A tyrosine projects from a helix of a bacterial DNA-binding transcriptional regulator of the PadR family. It belongs to a site that also takes in a histidine, a glutamate, a short loop and a strand bearing arginines. The binder is an antibody Fv, with its heavy chain (HC) and light chain (LC) each numbered sequentially. Residues without a chain label are the target's.

Target sequence: MREFLRGAVRLHILHHAAEQEIHGAWMTEELARHGYAISPGTLYPTLHRLEAEGLLTSEQRTVDGRVRRVYRATEAGRAALAEDRRALAELARELLPDLD

Starting antibody: VH: QVQLVQSGAEVKKPGASVKVSCKASGYTFTDYGINWMRQAPGQGLEWMGWIGTEYGLPKYADKFQGRVTFTLDTSISTAYMELSRLRSDDTAVYYCARFEPYSRSLDYWGQGTLVTVSS VL: DVVMTQSPLSLPVTLGQPASISCRSSQSVQDDDGINWLHWYLQKPGQSPQLLIYKASNRASGVPDRFSGSGSGTDFTLKISRVEAEDVGVYYCMQSFHDQLTFGQGTKLEIK

This is the structural model for those sequences.
């Protein structure tokens, strides 16, 4: 279960970062809204790891008088997302055949 | 008019289990997680864990891992906490509270459910 | 687990006087963007806890402005500028920065 949830969080980060710029507080809120028990203390190191892997890039930006680090997916990050989506689709067809 | 209404007080013997319900109203149930806390007589608050209400994903406090189970019935906006293998030191008031995703704070609390464990 | 330590544990106060409660965490509860995931609750006698302050310094809806929160990282303070009779109860800090949420042991405020 822990390994599956880690994969699900990675997919959520890459999915949103590929569509838009995101920041840690927004991502923390989004994951909590979906019921993922990922805290800021775990999320921020995960973002750093994905950036170190070259899947995300970030820059500092001032929003409403606050400095925030915003992330977006790199080309490598989008490619990783596409591969993960293919793997998920194959797994879903095997394990959940009644979904269609 | 957010409300969390809990089931009534319970008296249990050591070794039994108890299941406390928490019925939510006044908001979209699946938008907010539910946390469980307890408070022994004269003692402070202790976090037991929480459950996300969209997918039913629980996170248990390490102390209760293996003894507590959180479940949901989203059709009636209700969360449940079941504590097994009860001991006398499980005597406490048990609370549910709504998890606010933006602040990660507990913004609305149930009225509490007294569970007494005695021989 | 992150230990939250409050002081004092008992706080007798004269009506109309200020009060101050300290909360210290064993690990930082501040994120990379400077947000402090530290919250304050009041449990009045015979009642459920109620949220007073979220993210260190933001008052919850309906909370009087005589309540204020401050601090960062590991060191936080709740202040009441002028204590009223309705402020009697037990005050708790709680952190939600880490995966295991933890409360302070509580500070009982009483009118002397």
């Amino acid at each position: 279960m822990r390994e599956f949830l880690r994969g699900a969080v990675r997919l959520h980060i890459l999915h949103h970062a590929a569509e838009q710029e995101i920041h840690g507080a927004w991502m923390t809120e989004e994951l909590a809204r979906h019921g993922y028990a990922i805290s800021p203390g775990t999320l921020y190191p995960t973002l750093h790891r994905l950036e170190a892997e070259g899947l995300l890039t970030s820059e500092q930006r001032t929003v409403d008088g606050r400095v925030r680090r915003v992330y977006r997916a790199t080309e490598a990050g989008r490619a990783a997302l596409a591969e993960d989506r293919r793997a998920l689709a194959e797994l879903a067809r095997e394990l959940l055949p009644d979904l269609d | 008019q957010v409300q969390l209404v809990q089931s009534g007080a319970e008296v249990k013997k050591p070794g039994a289990s108890v299941k406390v319900s928490c019925k939510a109203s006044g908001y979209t149930f699946t938008d907010y997680g539910i946390n469980w806390m307890r408070q022994a007589p004269g003692q402070g608050l202790e976090w037991m864990g929480w459950i996300g209400t969209e997918y039913g994903l629980p996170k248990y406090a390490d102390k209760f891992q293996g003894r507590v189970t959180f479940t949901l019935d989203t059709s009636i906006s209700t969360a449940y906490m079941e504590l097994s293998r009860l001991r006398s030191d499980d005597t406490a008031v048990y609370y549910c509270a709504r998890f606010e995703p933006y602040s990660r704070s507990l913004d609305y609390w149930g009225q509490g459910t007294l569970v007494t464990v005695s021989s | 687990d992150v230990v939250m330590t409050q002081s004092p544990l008992s706080l007798p106060v004269t009506l109309g006087q200020p009060a101050s409660i300290s909360c210290r965490s064993s690990q930082s509860v501040q994120d990379d963007d400077g947000i402090n995931w530290l919250h304050w609750y009041l449990q009045k006698p015979g009642q459920s806890p109620q949220l007073l302050i979220y993210k260190a310094s933001n008052r919850a809806s309906g909370v009087p402005d005589r309540f204020s929160g401050s601090g960062s990282g590991t060191d936080f303070t709740l202040k009441i500028s002028r204590v009223e009779a309705e402020d009697v109860g037990v005050y708790y800090c709680m952190q939600s920065f880490h995966d295991q949420l933890t409360f302070g042991q509580g500070t009982k405020l009483e009118i002397k």

Every structure and every effect on binding described here is computed rather than measured. At the start, the HC loops lie along Glu29 to Pro40, while the LC reaches Ser39 to His48 and the backbone of Arg69. Each trial makes one mutation in the parent, the best design so far.

HC Y55V, in CDR-H2, is far inferior by the score and is dropped. The tyrosine rests against His34, whereas the valine variant cannot be placed on the target with confidence. A short, branched side chain probably lacks the reach and flat surface needed to cover the histidine.

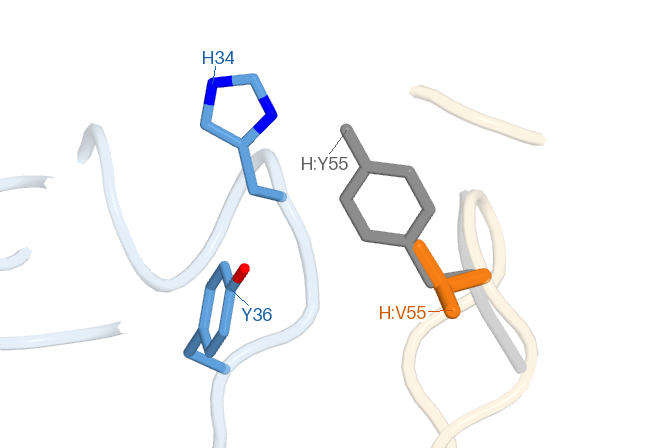
HC Y55V is overlaid on the parent's pose, with the old side chain gray, the new one orange, and target His34 and Tyr36 blue. Only one of the repeated predictions is pictured each time, with dashes for its possible hydrogen bonds; a bond that most other predictions lack is treated as absent in the text.

In CDR-H3, HC Y102D is also inferior to the parent. The tyrosine lies against Glu29, and no reliable pose emerges with aspartate. Repulsion between two neighbouring carboxylates is a plausible cause.

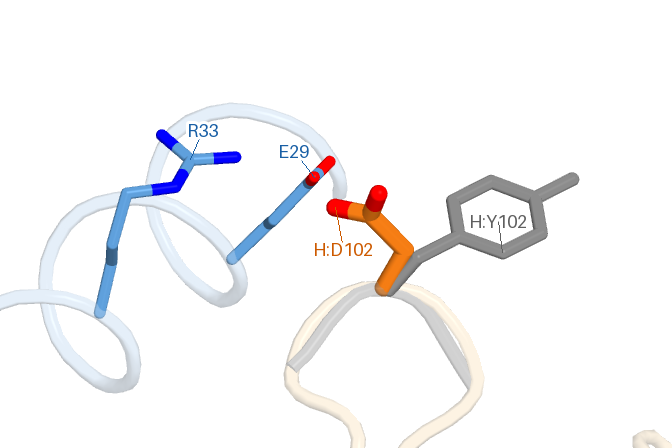
HC Y102D is overlaid on the parent's pose beside Glu29 and Arg33.

HC W50I, in CDR-H2, leaves the score about level, and the parent stands. Tryptophan spans Gly35, Tyr36 and Ala37 in the target's loop. Isoleucine holds no steady contact, and HC Leu57 also loses Tyr36. The contacts do not explain why these losses cost so little.

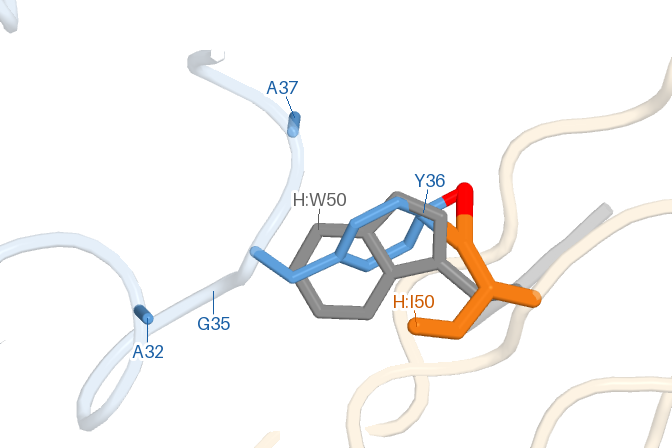
HC W50I is shown with Ala32, Gly35, Tyr36 and Ala37.

HC Y102K is superior by the score and is carried forward. Lysine packs against Glu29 as tyrosine does, and HC Arg104 gains a contact with Thr28. No salt bridge is modelled, but the order of lysine above tyrosine above aspartate suggests that positive charge suits the surroundings of this glutamate.

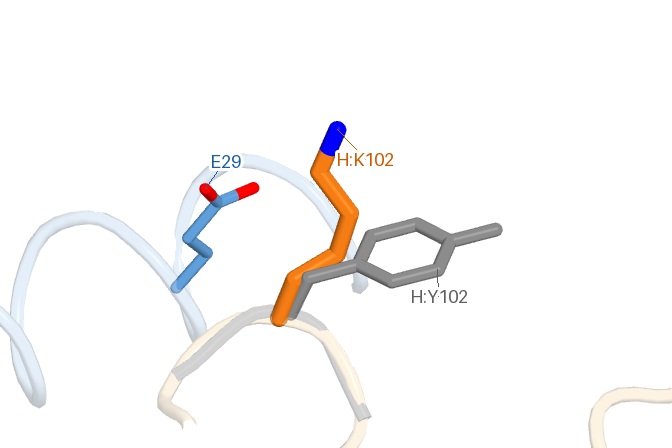
HC Y102K appears next to Glu29.

Repeated in the parent that now carries HC Lys102, HC W50I proves inferior. Isoleucine keeps only Ala37 of the tryptophan's partners, while HC Lys59 loses Ala37 and HC Pro101 loses Ala32. The broad indole may help seat its neighbours, and it stays. A mutation tolerated in one background can thus carry a penalty in another.

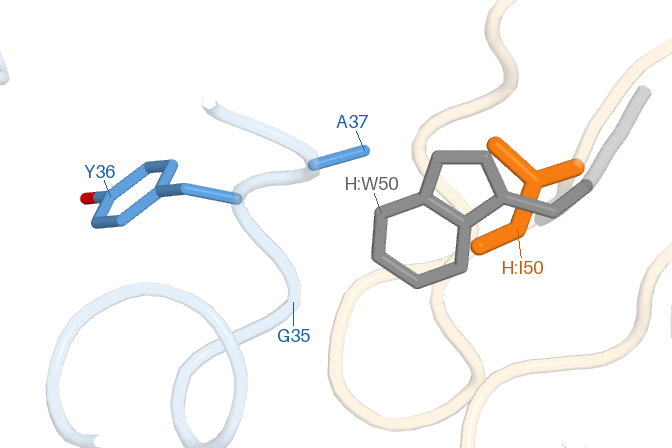
HC W50I is drawn against Gly35, Tyr36 and Ala37.

In CDR-L1, LC D32P gives a superior design, which becomes the parent. Both aspartate and proline lean on Tyr44, so the contacts offer no clear explanation. Removing a carboxylate from a packing position may help, since charged groups are costly to shield from water.

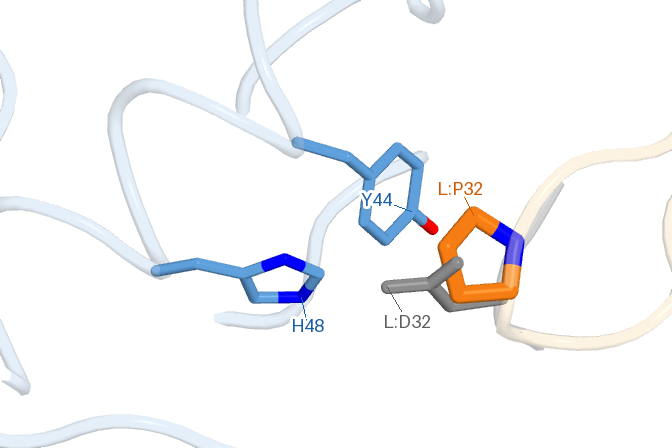
LC D32P is shown near Tyr44 and His48.

By the score, the adjacent mutation LC D31E is far inferior. Aspartate both hydrogen-bonds to Tyr44 and packs against it, while the glutamate variant has no dependable placement. Because the charge is unchanged, the likely fault is the extra methylene, which would shift the carboxylate away from its hydrogen-bonding position.

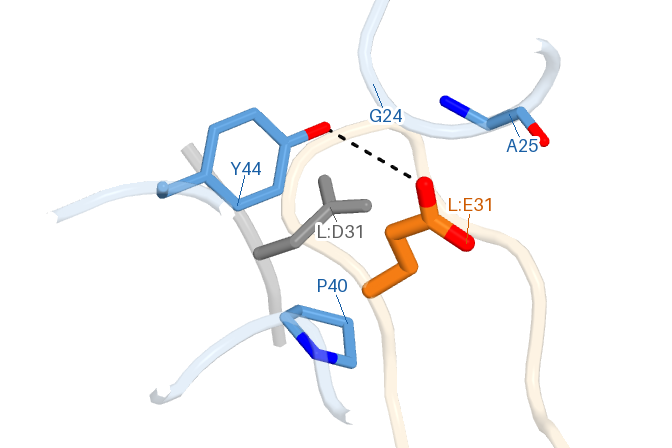
LC D31E is overlaid on the parent's pose among Gly24, Ala25, Pro40 and Tyr44.

HC G52Q, in CDR-H2, is inferior by a wide margin. Glycine only grazes Gly35. Glutamine hydrogen-bonds to the Arg33 backbone and lies against Arg33, His34 and Gly35. Around it, however, HC Trp50 loses Tyr36, HC Leu57 shifts from Tyr36 to Gly35, and HC Glu54 stops packing on His34. The added bulk seems to gain its own contacts by disturbing a better fit.

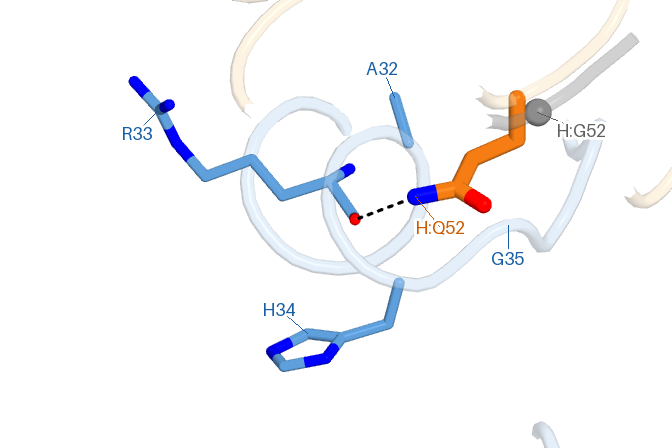
HC G52Q is shown with Ala32, Arg33, His34 and Gly35.

The trial of LC D99T, in CDR-L3, yields an inferior variant. Aspartate forms a hydrogen-bond network with Ser39 and Thr42. Threonine retains part of it but gives up the bonds to the Ser39 backbone and to Thr42. A single hydroxyl apparently cannot stand in for both oxygens of a carboxylate.

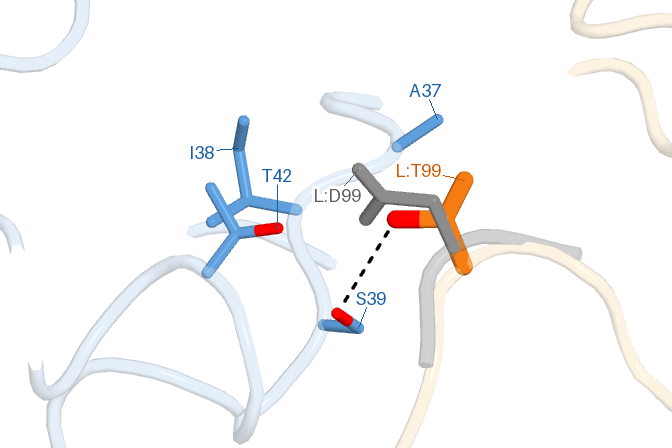
LC D99T appears with Ala37, Ile38, Ser39 and Thr42.

Back in CDR-L1, LC D33T is far inferior by the score. This aspartate links helix and strand, hydrogen-bonding to Tyr44 and the Arg69 backbone while touching Tyr44 and Arg68. With threonine the prediction settles on no trustworthy arrangement, perhaps because it lacks both the carboxylate's geometry and a charge that complements the arginines.

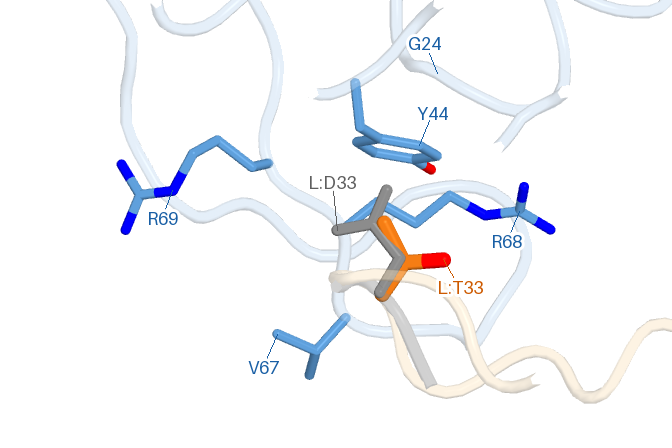
LC D33T is overlaid on the parent's pose near Gly24, Tyr44, Val67, Arg68 and Arg69.

HC R104L, in CDR-H3, scores on a par with the parent and is not kept. Arginine contacts Thr28, Ser39 and Pro40 and hydrogen-bonds to the Ile38 backbone. Leucine retains Thr28 and Pro40, and the framework residue LC Trp37 gains Thr28. Nonpolar packing may supply most of what this position contributes.

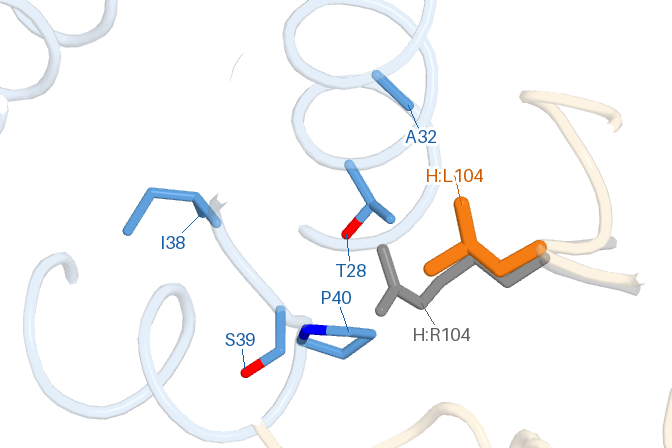
HC R104L is shown with Thr28, Ala32, Ile38, Ser39 and Pro40.

With LC F97H, in CDR-L3, the design is inferior. The hydrogen bonds from this residue's backbone to Ser39 and Gly41 survive, but the packing against Pro40 and Gly41 disappears. That nonpolar patch probably suits a phenyl ring better than the smaller, more polar imidazole.

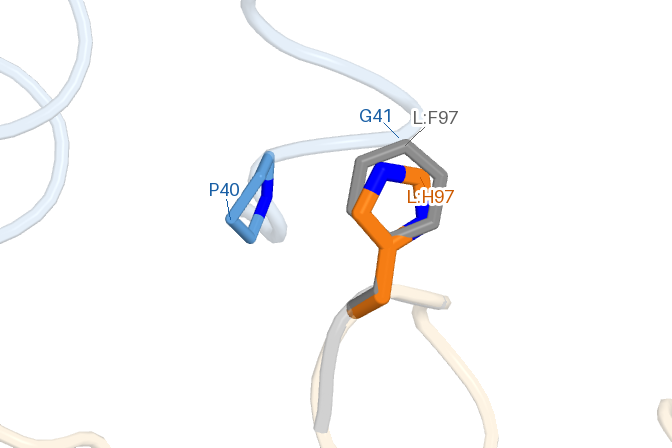
LC F97H is drawn beside Pro40 and Gly41.

LC I35D, in CDR-L1, is superior by the score and joins the parent. Isoleucine merely brushes Ala25, Arg66 and Arg68, whereas aspartate forms salt bridges with both arginines. LC Asp33 gives up its hydrogen bond and packing with Tyr44, but the new charge pairing appears to outweigh that loss.

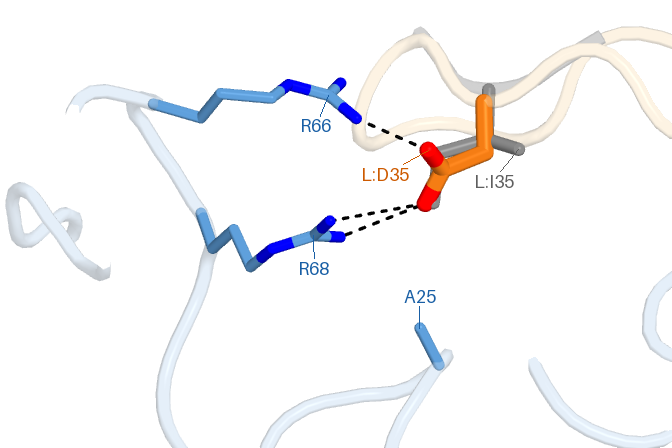
LC I35D is shown with Ala25, Arg66 and Arg68.

HC R104M makes no appreciable difference to the score, so arginine remains. Methionine keeps Thr28 but lets go of Ser39 and Pro40. LC Trp37 again picks up Thr28, and HC Lys59 comes near the like-charged Arg2. Together with the leucine result, this suggests that positive charge is dispensable at HC position 104.

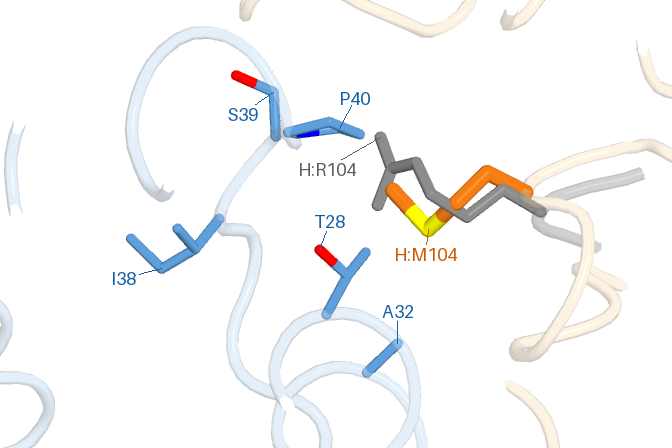
HC R104M appears among Thr28, Ala32, Ile38, Ser39 and Pro40.

LC P32A is roughly equal to the parent, which keeps its proline. Alanine also rests on Tyr44, while LC Asp33 regains packing there and LC Trp37 reaches Thr28. The earlier gain at this position therefore probably owes more to removing aspartate than to proline's rigid ring.

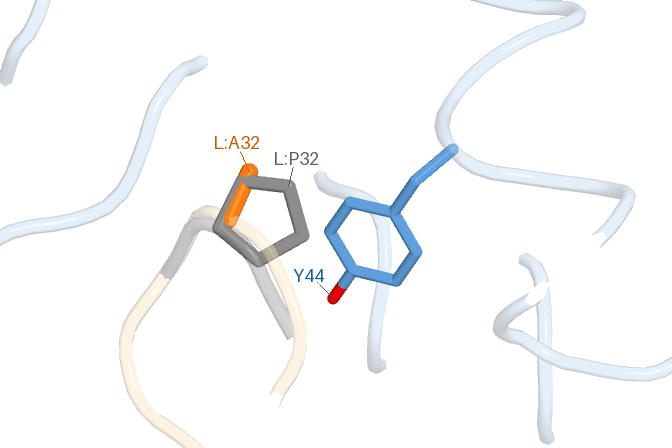
LC P32A is shown against Tyr44.

The best design overall carries HC Y102K, LC D32P and LC I35D. It is far superior to the start by the score, and its interface is predicted with confidence.

Final antibody: VH: QVQLVQSGAEVKKPGASVKVSCKASGYTFTDYGINWMRQAPGQGLEWMGWIGTEYGLPKYADKFQGRVTFTLDTSISTAYMELSRLRSDDTAVYYCARFEPKSRSLDYWGQGTLVTVSS VL: DVVMTQSPLSLPVTLGQPASISCRSSQSVQDPDGDNWLHWYLQKPGQSPQLLIYKASNRASGVPDRFSGSGSGTDFTLKISRVEAEDVGVYYCMQSFHDQLTFGQGTKLEIK

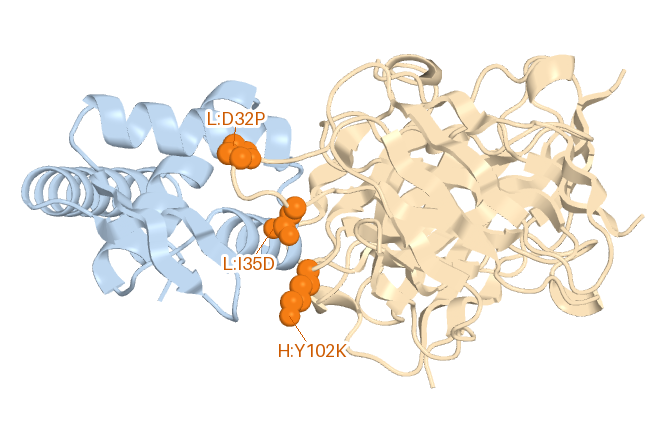
The whole final complex is shown with the target pale blue, the antibody pale orange, and the side chains that differ from the start as orange spheres.

Against this target, the predictions favor an acidic CDR-L1 facing Tyr44 and the basic strand. LC Asp31 hydrogen-bonds to the tyrosine, LC Asp33 engages the Arg69 backbone, and LC Asp35 pairs with Arg66 and Arg68, while a small, uncharged residue suits LC position 32. In CDR-L3 they favor LC Phe97 over Pro40 and Gly41, and LC Asp99 for hydrogen bonds to Ser39 and Thr42.

On the HC, the predicted preference is for aromatic side chains at positions 50 and 55, covering His34 to Ala37, with glycine at 52 and lysine at 102 beside Glu29. HC position 104 accepts arginine, leucine or methionine about equally. The changes to avoid are negative charge next to Glu29, bulk at HC position 52, smaller replacements for the packing aromatics, and substitutions of the hydrogen-bonding aspartates, even one as mild as glutamate at LC position 31.